# Antibody variants against a putative endonuclease

The target is a putative endonuclease from Pseudomonadota, or possibly one domain of it, and the binder is an antibody Fv. All structures and binding changes here are computed predictions, not measurements.

Target sequence: MLGGWVYIMTNRPDGTLYIGVTSDLPRRIWEHREGVIDGFTKRYGLKRLVYVERYDDIATALQREKNLKHWSRAWKVALILKANPHWNDLYEQLM

Starting design: VH: EVQLVQSGAEVKKPGASVKVSCKASGYTFTDYSMHWVRQAPGQGLEWIGYIYPLDGVTTYRRKFQGRVTMTADTSTSTVYMELSSLRSEDTAVYYCARYVDEDEENYFDYWGQGTLVTVSS VL: DVQVTQSPSSLSASVGDRVTITCRSSESLSTEGLKKLLSWYLHKPGKAPQLLIYEASKRASGVPDRFSGSGSGTDFTLTISSLQPEDFATYYCQQSLMGLLTFGQGTKVEIK

This is the structural model for those sequences.
């Protein structure tokens, strides 16, 4: 059974936010950072991983991502600040 | 002009269900979440949950999880809240309210007129 | 869930008095994070609630200058600088956080 990750990308502290979901977090974040995926993160240079949540079940991760995409910016920022108050790039921790 | 018009008062017996409607006009219905808030007699305001009409995504306060269902009909710009397994403590005025969450603003700007739901034996 | 606690639960005051109502958030975020998500409402019997203050300190359109809001730490205040007869109402702070919303218990302001 594949697990899943919900994550948030940004370009800078308190910057533009992108919500995503994946079953392979290191590969997906690498793809965003290298700009190999056409879309929002490439268009706006969102290369900093600032928030992650892990789920044992991909269906739960998908529902969480759907909920987070409807959140106000202020709610998403509060979530990030609670877990990562300095907006550290978490990508190196995946390695 | 933004208006939220709710369905009329209801009287129900314990164990029944109630479905309250909230018809929106004057704005793009799918751009804002719609929230439900109630006030029991002599009590304060209590948030129940919200629905995002574009795709039906909901969030409910834990106390109501399993008893509340919110739906939206985009063709009529109407949100419904159904509360099941009614108890006497569910007697309250129920409000729908539009929530602003753009440009980091976070507040209710427009409210329905309220719907009294009375649960009595 | 985040909790917000209002104080006092009720008060009596005369026209012209300065009234201060406090709201404390149980969430341990910085004041800067919390204040963006803190608002104040006025509620009179038989009417829908009315927004007074959003983002802890910004007055909503049409709200008189006598209403002001501020915050420090996890504590936020609503101040009415000179109470008017129409200010008899119950006041609620409201904190939203991470997809959940919570109202304070309310503060009933009675005019002597």
């Amino acid at each position: 059974m594949l697990g899943g990750w919900v994550y948030i990308m940004t370009n800078r502290p308190d910057g533009t936010l992108y919500i995503g979901v994946t079953s392979d977090l290191p590969r997906r974040i690498w793809e965003h950072r290298e700009g190999v995926i056409d879309g929002f993160t490439k268009r706006y240079g969102l290369k900093r991983l600032v928030y992650v949540e892990r789920y044992d079940d991909i269906a739960t991760a998908l529902q969480r991502e759907k909920n987070l995409k409807h959140w106000s910016r202020a709610w998403k920022v509060a979530l990030i600040l609670k877990a990562n108050p300095h907006w550290n790039d978490l990508y190196e921790q995946l390695m | 002009e933004v208006q939220l018009v709710q369905s009329g008062a209801e009287v129900k017996k314990p164990g029944a269900s109630v479905k309250v409607s909230c018809k929106a006009s004057g704005y793009t219905f799918t751009d804002y979440s719609m929230h439900w808030v109630r006030q029991a007699p002599g009590q304060g305001l209590e948030w129940i949950g919200y629905i995002y009409p574009l795709d039906g995504v909901t969030t409910y306060r834990r106390k109501f999880q399993g008893r509340v269902t919110m739906t939206a009909d985009t063709s009529t710009s109407t949100v419904y809240m159904e509360l099941s397994s009614l108890r006497s403590e569910d007697t309250a005025v129920y409000y729908c309210a539009r929530y602003v969450d753009e440009d980091e603003e976070n507040y209710f700007d427009y409210w329905g007129q309220g719907t009294l739901v009375t649960v009595s034996s | 869930d985040v909790q917000v606690t209002q104080s006092p639960s009720s008060l009596s005051a005369s026209v012209g008095d300065r009234v201060t109502i406090t709201c404390r958030s149980s969430e341990s975020l910085s004041t800067e994070g919390l204040k963006k998500l803190l608002s104040w409402y006025l509620h009179k019997p038989g009417k829908a609630p009315q927004l007074l203050i959003y983002e802890a300190s910004k007055r909503a359109s049409g709200v008189p200058d006598r209403f002001s809001g501020s915050g420090s730490g996890t504590d936020f205040t609503l101040t009415i600088s000179s109470l008017q007869p129409e200010d008899f109402a119950t006041y609620y702070c409201q904190q939203s956080l991470m997809g959940l919303l919570t109202f304070g218990q309310g503060t009933k302001v009675e005019i002597k």

Numbering runs sequentially along each chain and follows no antibody scheme. Binder residues are marked heavy or light.

The starting design sits across a short target loop and its flanking helices. Heavy Tyr50 and Tyr99 and light Leu37, Ser96 and Leu101 surround target Trp75. Heavy Tyr52, Asp55 and Val57 meet target His70, while light Glu27 forms a salt bridge with target Lys82. Each mutant is compared with the parent, the best design so far.

## 1. Light Gly99Trp

Light Gly99, in CDR-L3, only grazes target Trp71 and Trp75. When Gly99Trp is introduced, predicted binding weakens, and the parent stays. The mutant cannot be placed reliably, so its contacts are unknown, but an indole may be too large for this position.

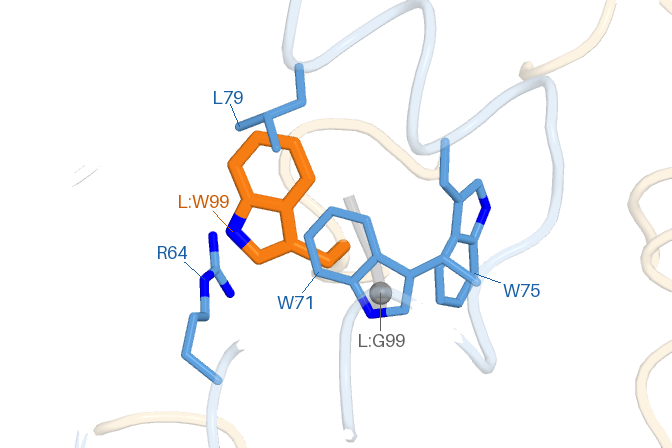
Light Gly99Trp near target Arg64, Trp71, Trp75 and Leu79, with the old side chain gray, the new one orange and target residues blue. These views use one predicted model apiece and draw its polar contacts as dashes; some don't hold up in repeat predictions, and the text doesn't count them.

## 2. Heavy Val57Ile

Heavy Val57, in CDR-H2, rests against target Lys66, Asn67 and His70. The Val57Ile mutant is predicted to bind about equally, so valine is kept. Isoleucine retains only the His70 contact, and its extra carbon apparently adds nothing useful.

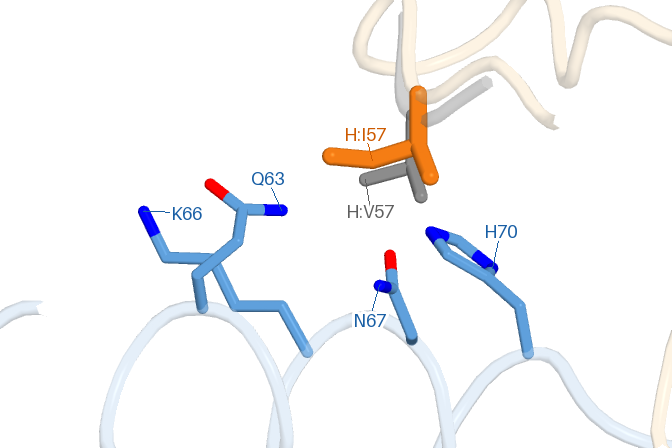
Heavy Val57Ile with target Gln63, Lys66, Asn67 and His70.

## 3. Heavy Tyr50Ser

Heavy Tyr50, in CDR-H2, lies against target Trp75. With Tyr50Ser, the modelled binder appears to hold less tightly, and the swap is dropped. No dependable pose emerges, though a small polar serine probably covers the target indole poorly.

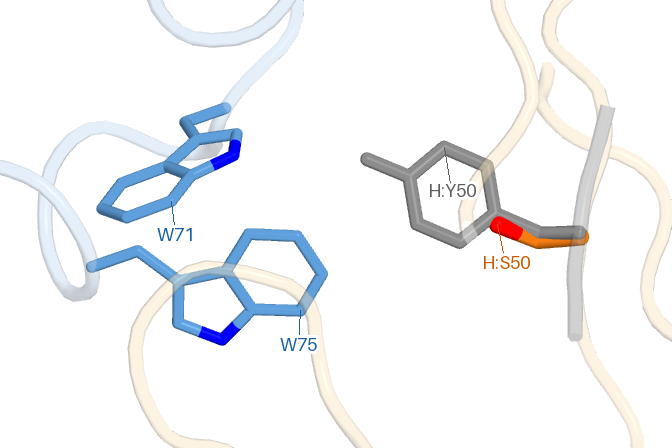
Heavy Tyr50Ser, laid onto the parent's pose, with target Trp71 and Trp75.

## 4. Heavy Tyr52His

Heavy Tyr52, also in CDR-H2, leans on target His70. Introducing Tyr52His weakens computed binding, so the parent stands. The mutant's placement is uncertain. The smaller, more polar imidazole may be a poorer packing partner for the target histidine.

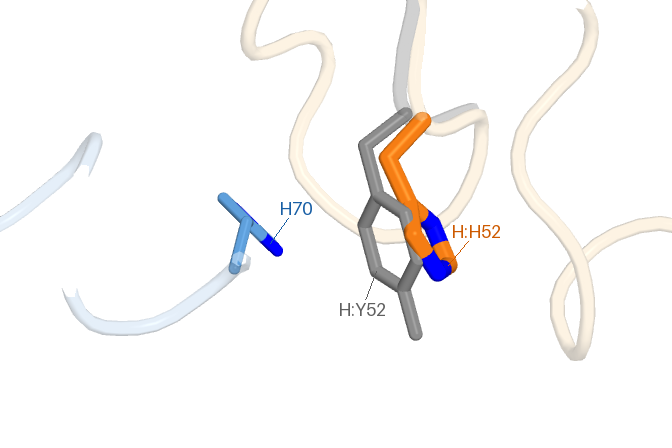
Heavy Tyr52His, overlaid on the parent's pose, beside target His70.

## 5. Heavy Tyr50Phe

This swap removes the hydroxyl from heavy Tyr50, which contacts target Trp75. The mutant is expected to bind about as well as the parent and is not carried forward. Phenylalanine keeps the contact, suggesting that nonpolar bulk matters more here than the hydroxyl.

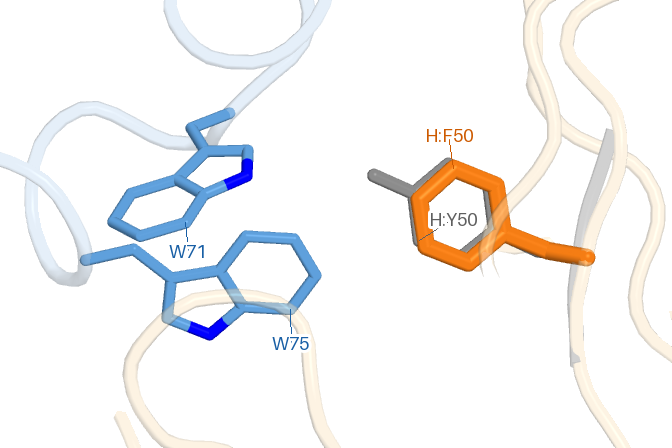
Heavy Tyr50Phe with target Trp71 and Trp75.

## 6. Heavy Asp55Glu

Heavy Asp55, in CDR-H2, sits against target His70 and hydrogen-bonds to it. With Asp55Glu, predicted binding is looser, and aspartate stays. There is no trustworthy pose to inspect. Since the charge is unchanged, the longer side chain may misplace the carboxylate.

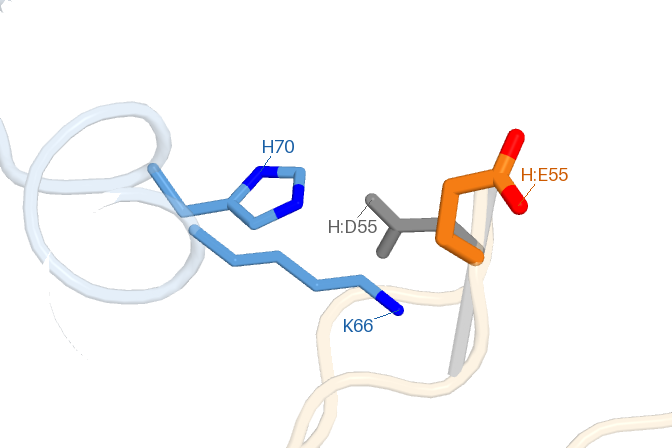
Heavy Asp55Glu, laid onto the parent's pose, with target Lys66 and His70.

## 7. Light Gly33Leu

Light Gly33, in CDR-L1, makes no consistent target contact. When Gly33Leu is introduced, predicted binding improves greatly, and this mutant becomes the parent.

Leucine packs against target Ala74 and Ala78, and light Leu97 now reaches Ala78 too. These alanines lie one helical turn apart, and their short side chains probably leave a shallow hydrophobic patch that leucine can cover and glycine cannot.

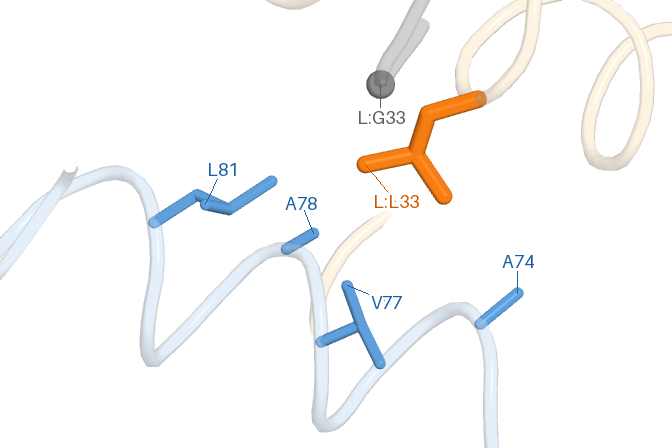
Light Gly33Leu with target Ala74, Val77, Ala78 and Leu81.

## 8. Heavy Tyr50Leu and heavy Asp101Asn

In this parent, heavy Tyr50 only brushes target Trp71 and Trp75, and heavy Asp101, in CDR-H3, skims target His70 and Ser72. The double mutant is predicted to bind better, and both swaps carry forward.

Heavy Leu50 has no lasting contact. Heavy Asn101 hydrogen-bonds to target Ser72 and the His70 backbone, and packs against Ser72 and Trp75. An amide can donate hydrogen bonds that a carboxylate cannot, which may help, but neither swap is tested alone.

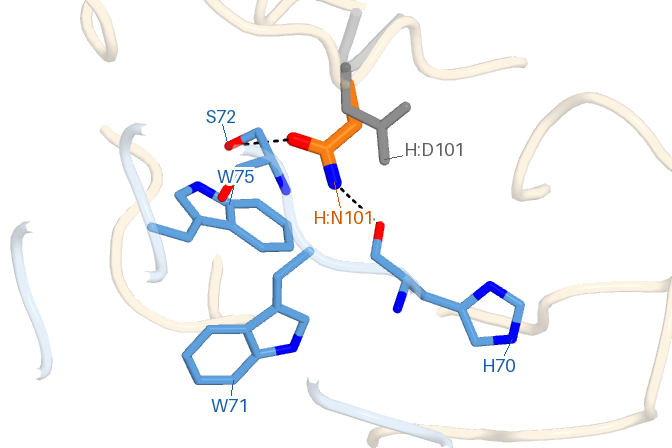
Heavy Asp101Asn with target His70, Trp71, Ser72 and Trp75.

## 9. Heavy Leu54Glu

Heavy Leu54, in CDR-H2, has no stable contact with the target. With Leu54Glu, the modelled binder appears to hold more tightly and becomes the parent.

Glutamate only just reaches target His70, while elsewhere light Glu27 gains packing against target Lys82. These contacts do not clearly explain the gain. A charged group may simply suit this peripheral position better.

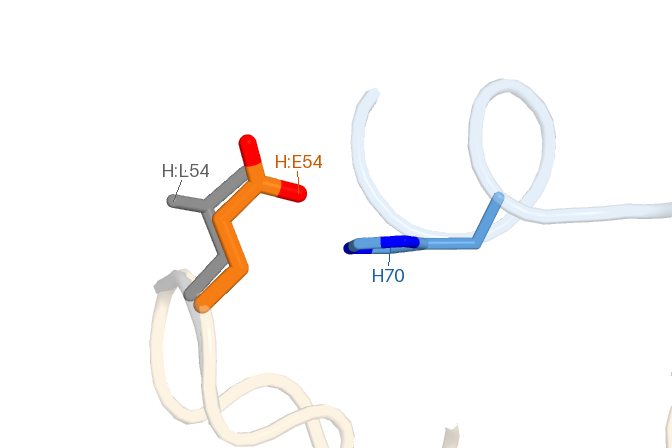
Heavy Leu54Glu beside target His70.

## 10. Heavy Asn101Asp and light Met98Glu

Heavy Asn101 hydrogen-bonds to target Ser72 and contacts Trp75. Light Met98, in CDR-L3, lies across target Trp71, Ala78, Leu79 and Lys82. When both swaps are introduced, computed binding weakens, and neither is kept.

Light Glu98 forms a salt bridge with target Lys82 but loses Ala78, and heavy Asp101 makes only glancing contacts. Heavy Asp55 also loses its packing on target Lys66, heavy Thr59 its hydrogen bond to target Asn67, and light Glu27 its packing on target Lys82. Stripping water from either new carboxylate could cost more than the salt bridge returns.

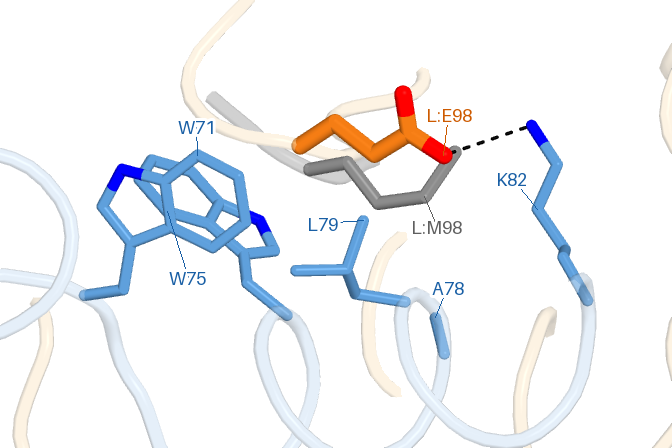
Light Met98Glu with target Trp71, Trp75, Ala78, Leu79 and Lys82.

## 11. Heavy Tyr52His and light Lys36Trp

Heavy Tyr52 contacts target His70, while light Lys36, in CDR-L1, has no regular target partner. This mutant is predicted to bind worse, and the parent stays.

Heavy His52 keeps that contact and adds a hydrogen bond, and light Trp36 reaches target Ala74. However, light Glu27 and Leu29 stop packing on target Lys82, and light Leu37 leaves target Trp75. Tyr52His is unfavorable alone in mutant 4 and plausibly contributes again, but the tryptophan's share is unclear.

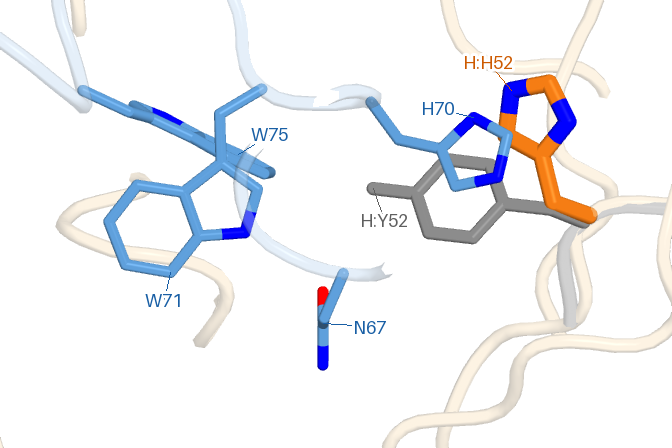
Heavy Tyr52His with target Asn67, His70, Trp71 and Trp75.

## 12. Light Ser96Gln

Light Ser96, in CDR-L3, touches target Trp75 and hydrogen-bonds to it. With Ser96Gln, the binder is expected to hold less tightly, so serine stays. Glutamine keeps the packing without the hydrogen bond, and heavy Asp55 loses target Lys66. The longer side chain probably fits poorly beside the indole.

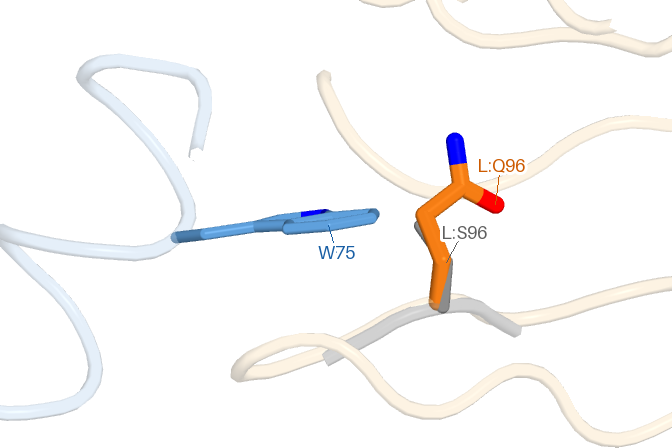
Light Ser96Gln beside target Trp75.

## 13. Light Ser96Asn and light Leu97Tyr

Light Ser96 bonds to target Trp75, and neighboring light Leu97 rests on target Ala78. Introducing both swaps sharply weakens predicted binding, and both are dropped.

The new residues preserve those contacts, and heavy Asn101 gains a hydrogen bond to the target His70 backbone. Yet heavy Asp55 loses packing on target Lys66 and His70, and heavy Thr59 loses its bond to target Asn67. Added bulk from either swap may shift the binder enough to loosen CDR-H2.

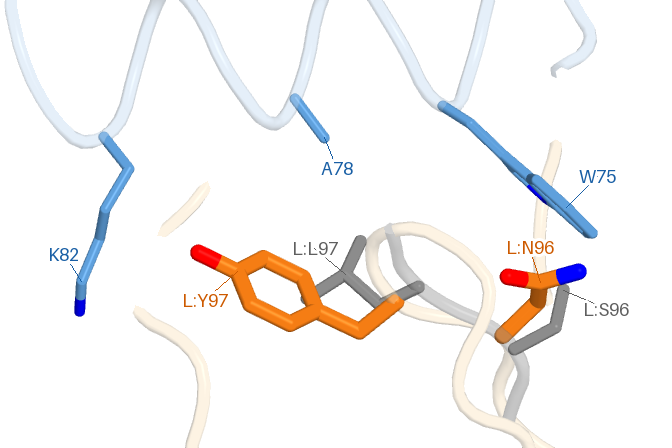
Light Ser96Asn and Leu97Tyr with target Trp75, Ala78 and Lys82.

## 14. Heavy Glu102Asp and light Gly99Pro

Heavy Glu102, in CDR-H3, grazes target Ser72, as light Gly99 does target Trp71 and Trp75. The double mutant is computed to bind worse, leaving the parent in place.

Heavy Asp102 remains marginal, while light Pro99 packs against both tryptophans. Light Ser96 now bonds to target Trp75 through its backbone instead, heavy Asp55 loses target Lys66, and light Leu29 loses target Lys82. Proline may reshape CDR-L3, although the swaps' effects cannot be separated.

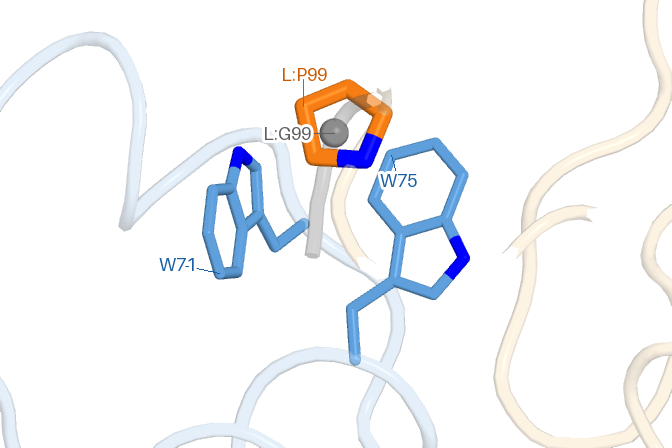
Light Gly99Pro with target Trp71 and Trp75.

## 15. Light Gly99Asn

Here light Gly99, in faint contact with target Trp71 and Trp75, changes alone. With Gly99Asn, modelled binding appears far weaker, and glycine stays.

Asparagine packs against both tryptophans and hydrogen-bonds to target Asn67 and Trp71, and light Lys36 reaches target Ala74. Meanwhile heavy Thr59 loses its bond to target Asn67, and heavy Asp55 and light Glu27 lose packing on target His70 and Lys82, respectively. Together with the tryptophan and proline mutants, this suggests that the loop needs glycine's small size or backbone freedom.

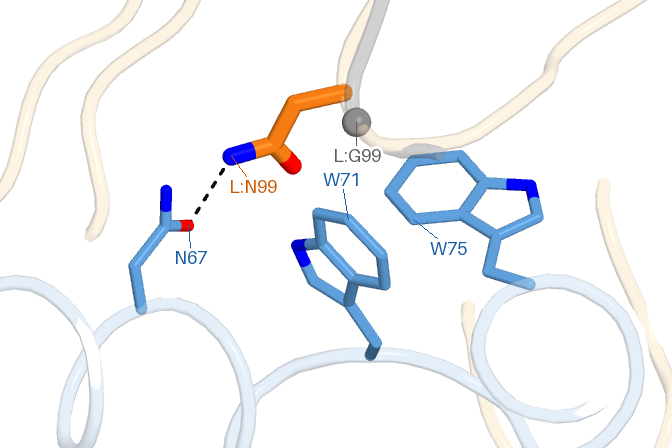
Light Gly99Asn with target Asn67, Trp71 and Trp75.

## 16. Heavy Asn106His

Heavy Asn106, in CDR-H3, makes only slight contact with target Ser72 and Trp75 in this parent. When Asn106His is introduced, predicted binding improves, and the swap is kept.

Histidine packs against both residues and hydrogen-bonds to Ser72. Heavy Asp103 gains a bond to the target Arg73 backbone and light Leu29 reaches target Leu81, though light Glu27 and Leu37 lose packing on target Lys82 and Ala74, respectively. The imidazole probably suits this spot by offering both a polar edge and a flat face.

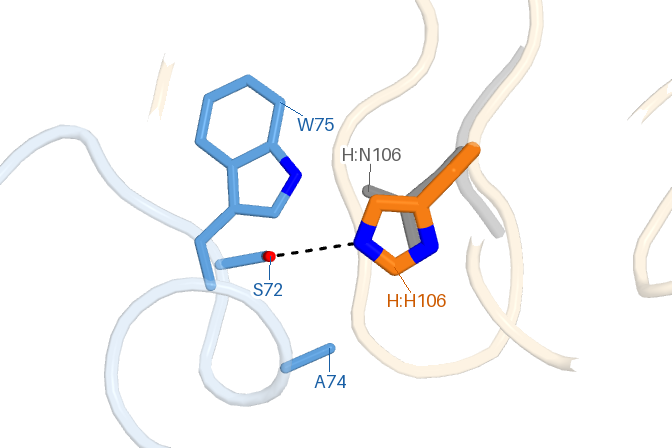
Heavy Asn106His with target Ser72, Ala74 and Trp75.

## The resulting design

Mutant 16 is the overall best and is predicted to bind far better than the start, with a confidently modelled interface. It carries light Gly33Leu and heavy Tyr50Leu, Leu54Glu, Asp101Asn and Asn106His.

Final design: VH: EVQLVQSGAEVKKPGASVKVSCKASGYTFTDYSMHWVRQAPGQGLEWIGLIYPEDGVTTYRRKFQGRVTMTADTSTSTVYMELSSLRSEDTAVYYCARYVNEDEEHYFDYWGQGTLVTVSS VL: DVQVTQSPSSLSASVGDRVTITCRSSESLSTELLKKLLSWYLHKPGKAPQLLIYEASKRASGVPDRFSGSGSGTDFTLTISSLQPEDFATYYCQQSLMGLLTFGQGTKVEIK

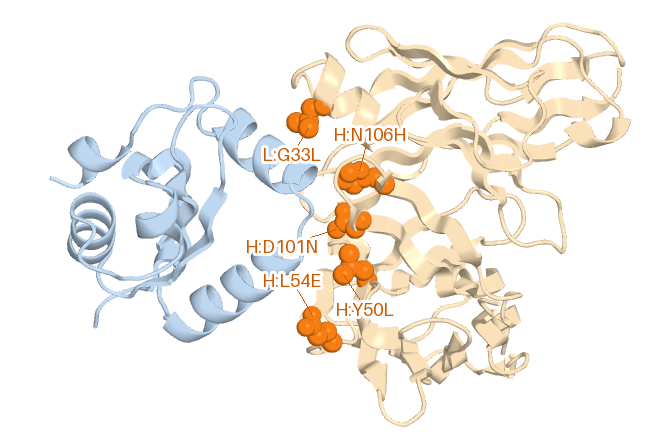
The whole final complex, with the target pale blue, the binder pale orange and side chains that differ from the start as orange spheres.

## What this target wants

The predictions favor nonpolar cover for the target helix from Ala74 to Lys82, supplied by light Leu29, Leu33, Leu97 and Met98. Of these, Leu33 has the clearest support. Around target Ser72 and Trp75, they favor neutral hydrogen-bonding side chains: heavy His106, a small light Ser96 and, less certainly, heavy Asn101. Heavy Tyr99 and light Leu37 and Leu101 complete the packing on the indole.

Near target His70, the preferred set is heavy Tyr52, Glu54 and the short Asp55, with valine or isoleucine at heavy 57. Heavy 50 accepts tyrosine, phenylalanine or, in a paired swap, leucine, while serine is disfavored.

The predictions argue against replacing light Gly99, enlarging light Ser96, or placing acids at heavy 101 and light 98 together. A new hydrogen bond or salt bridge is not enough by itself, since several mutants gain one, lose contacts elsewhere and are predicted to bind worse.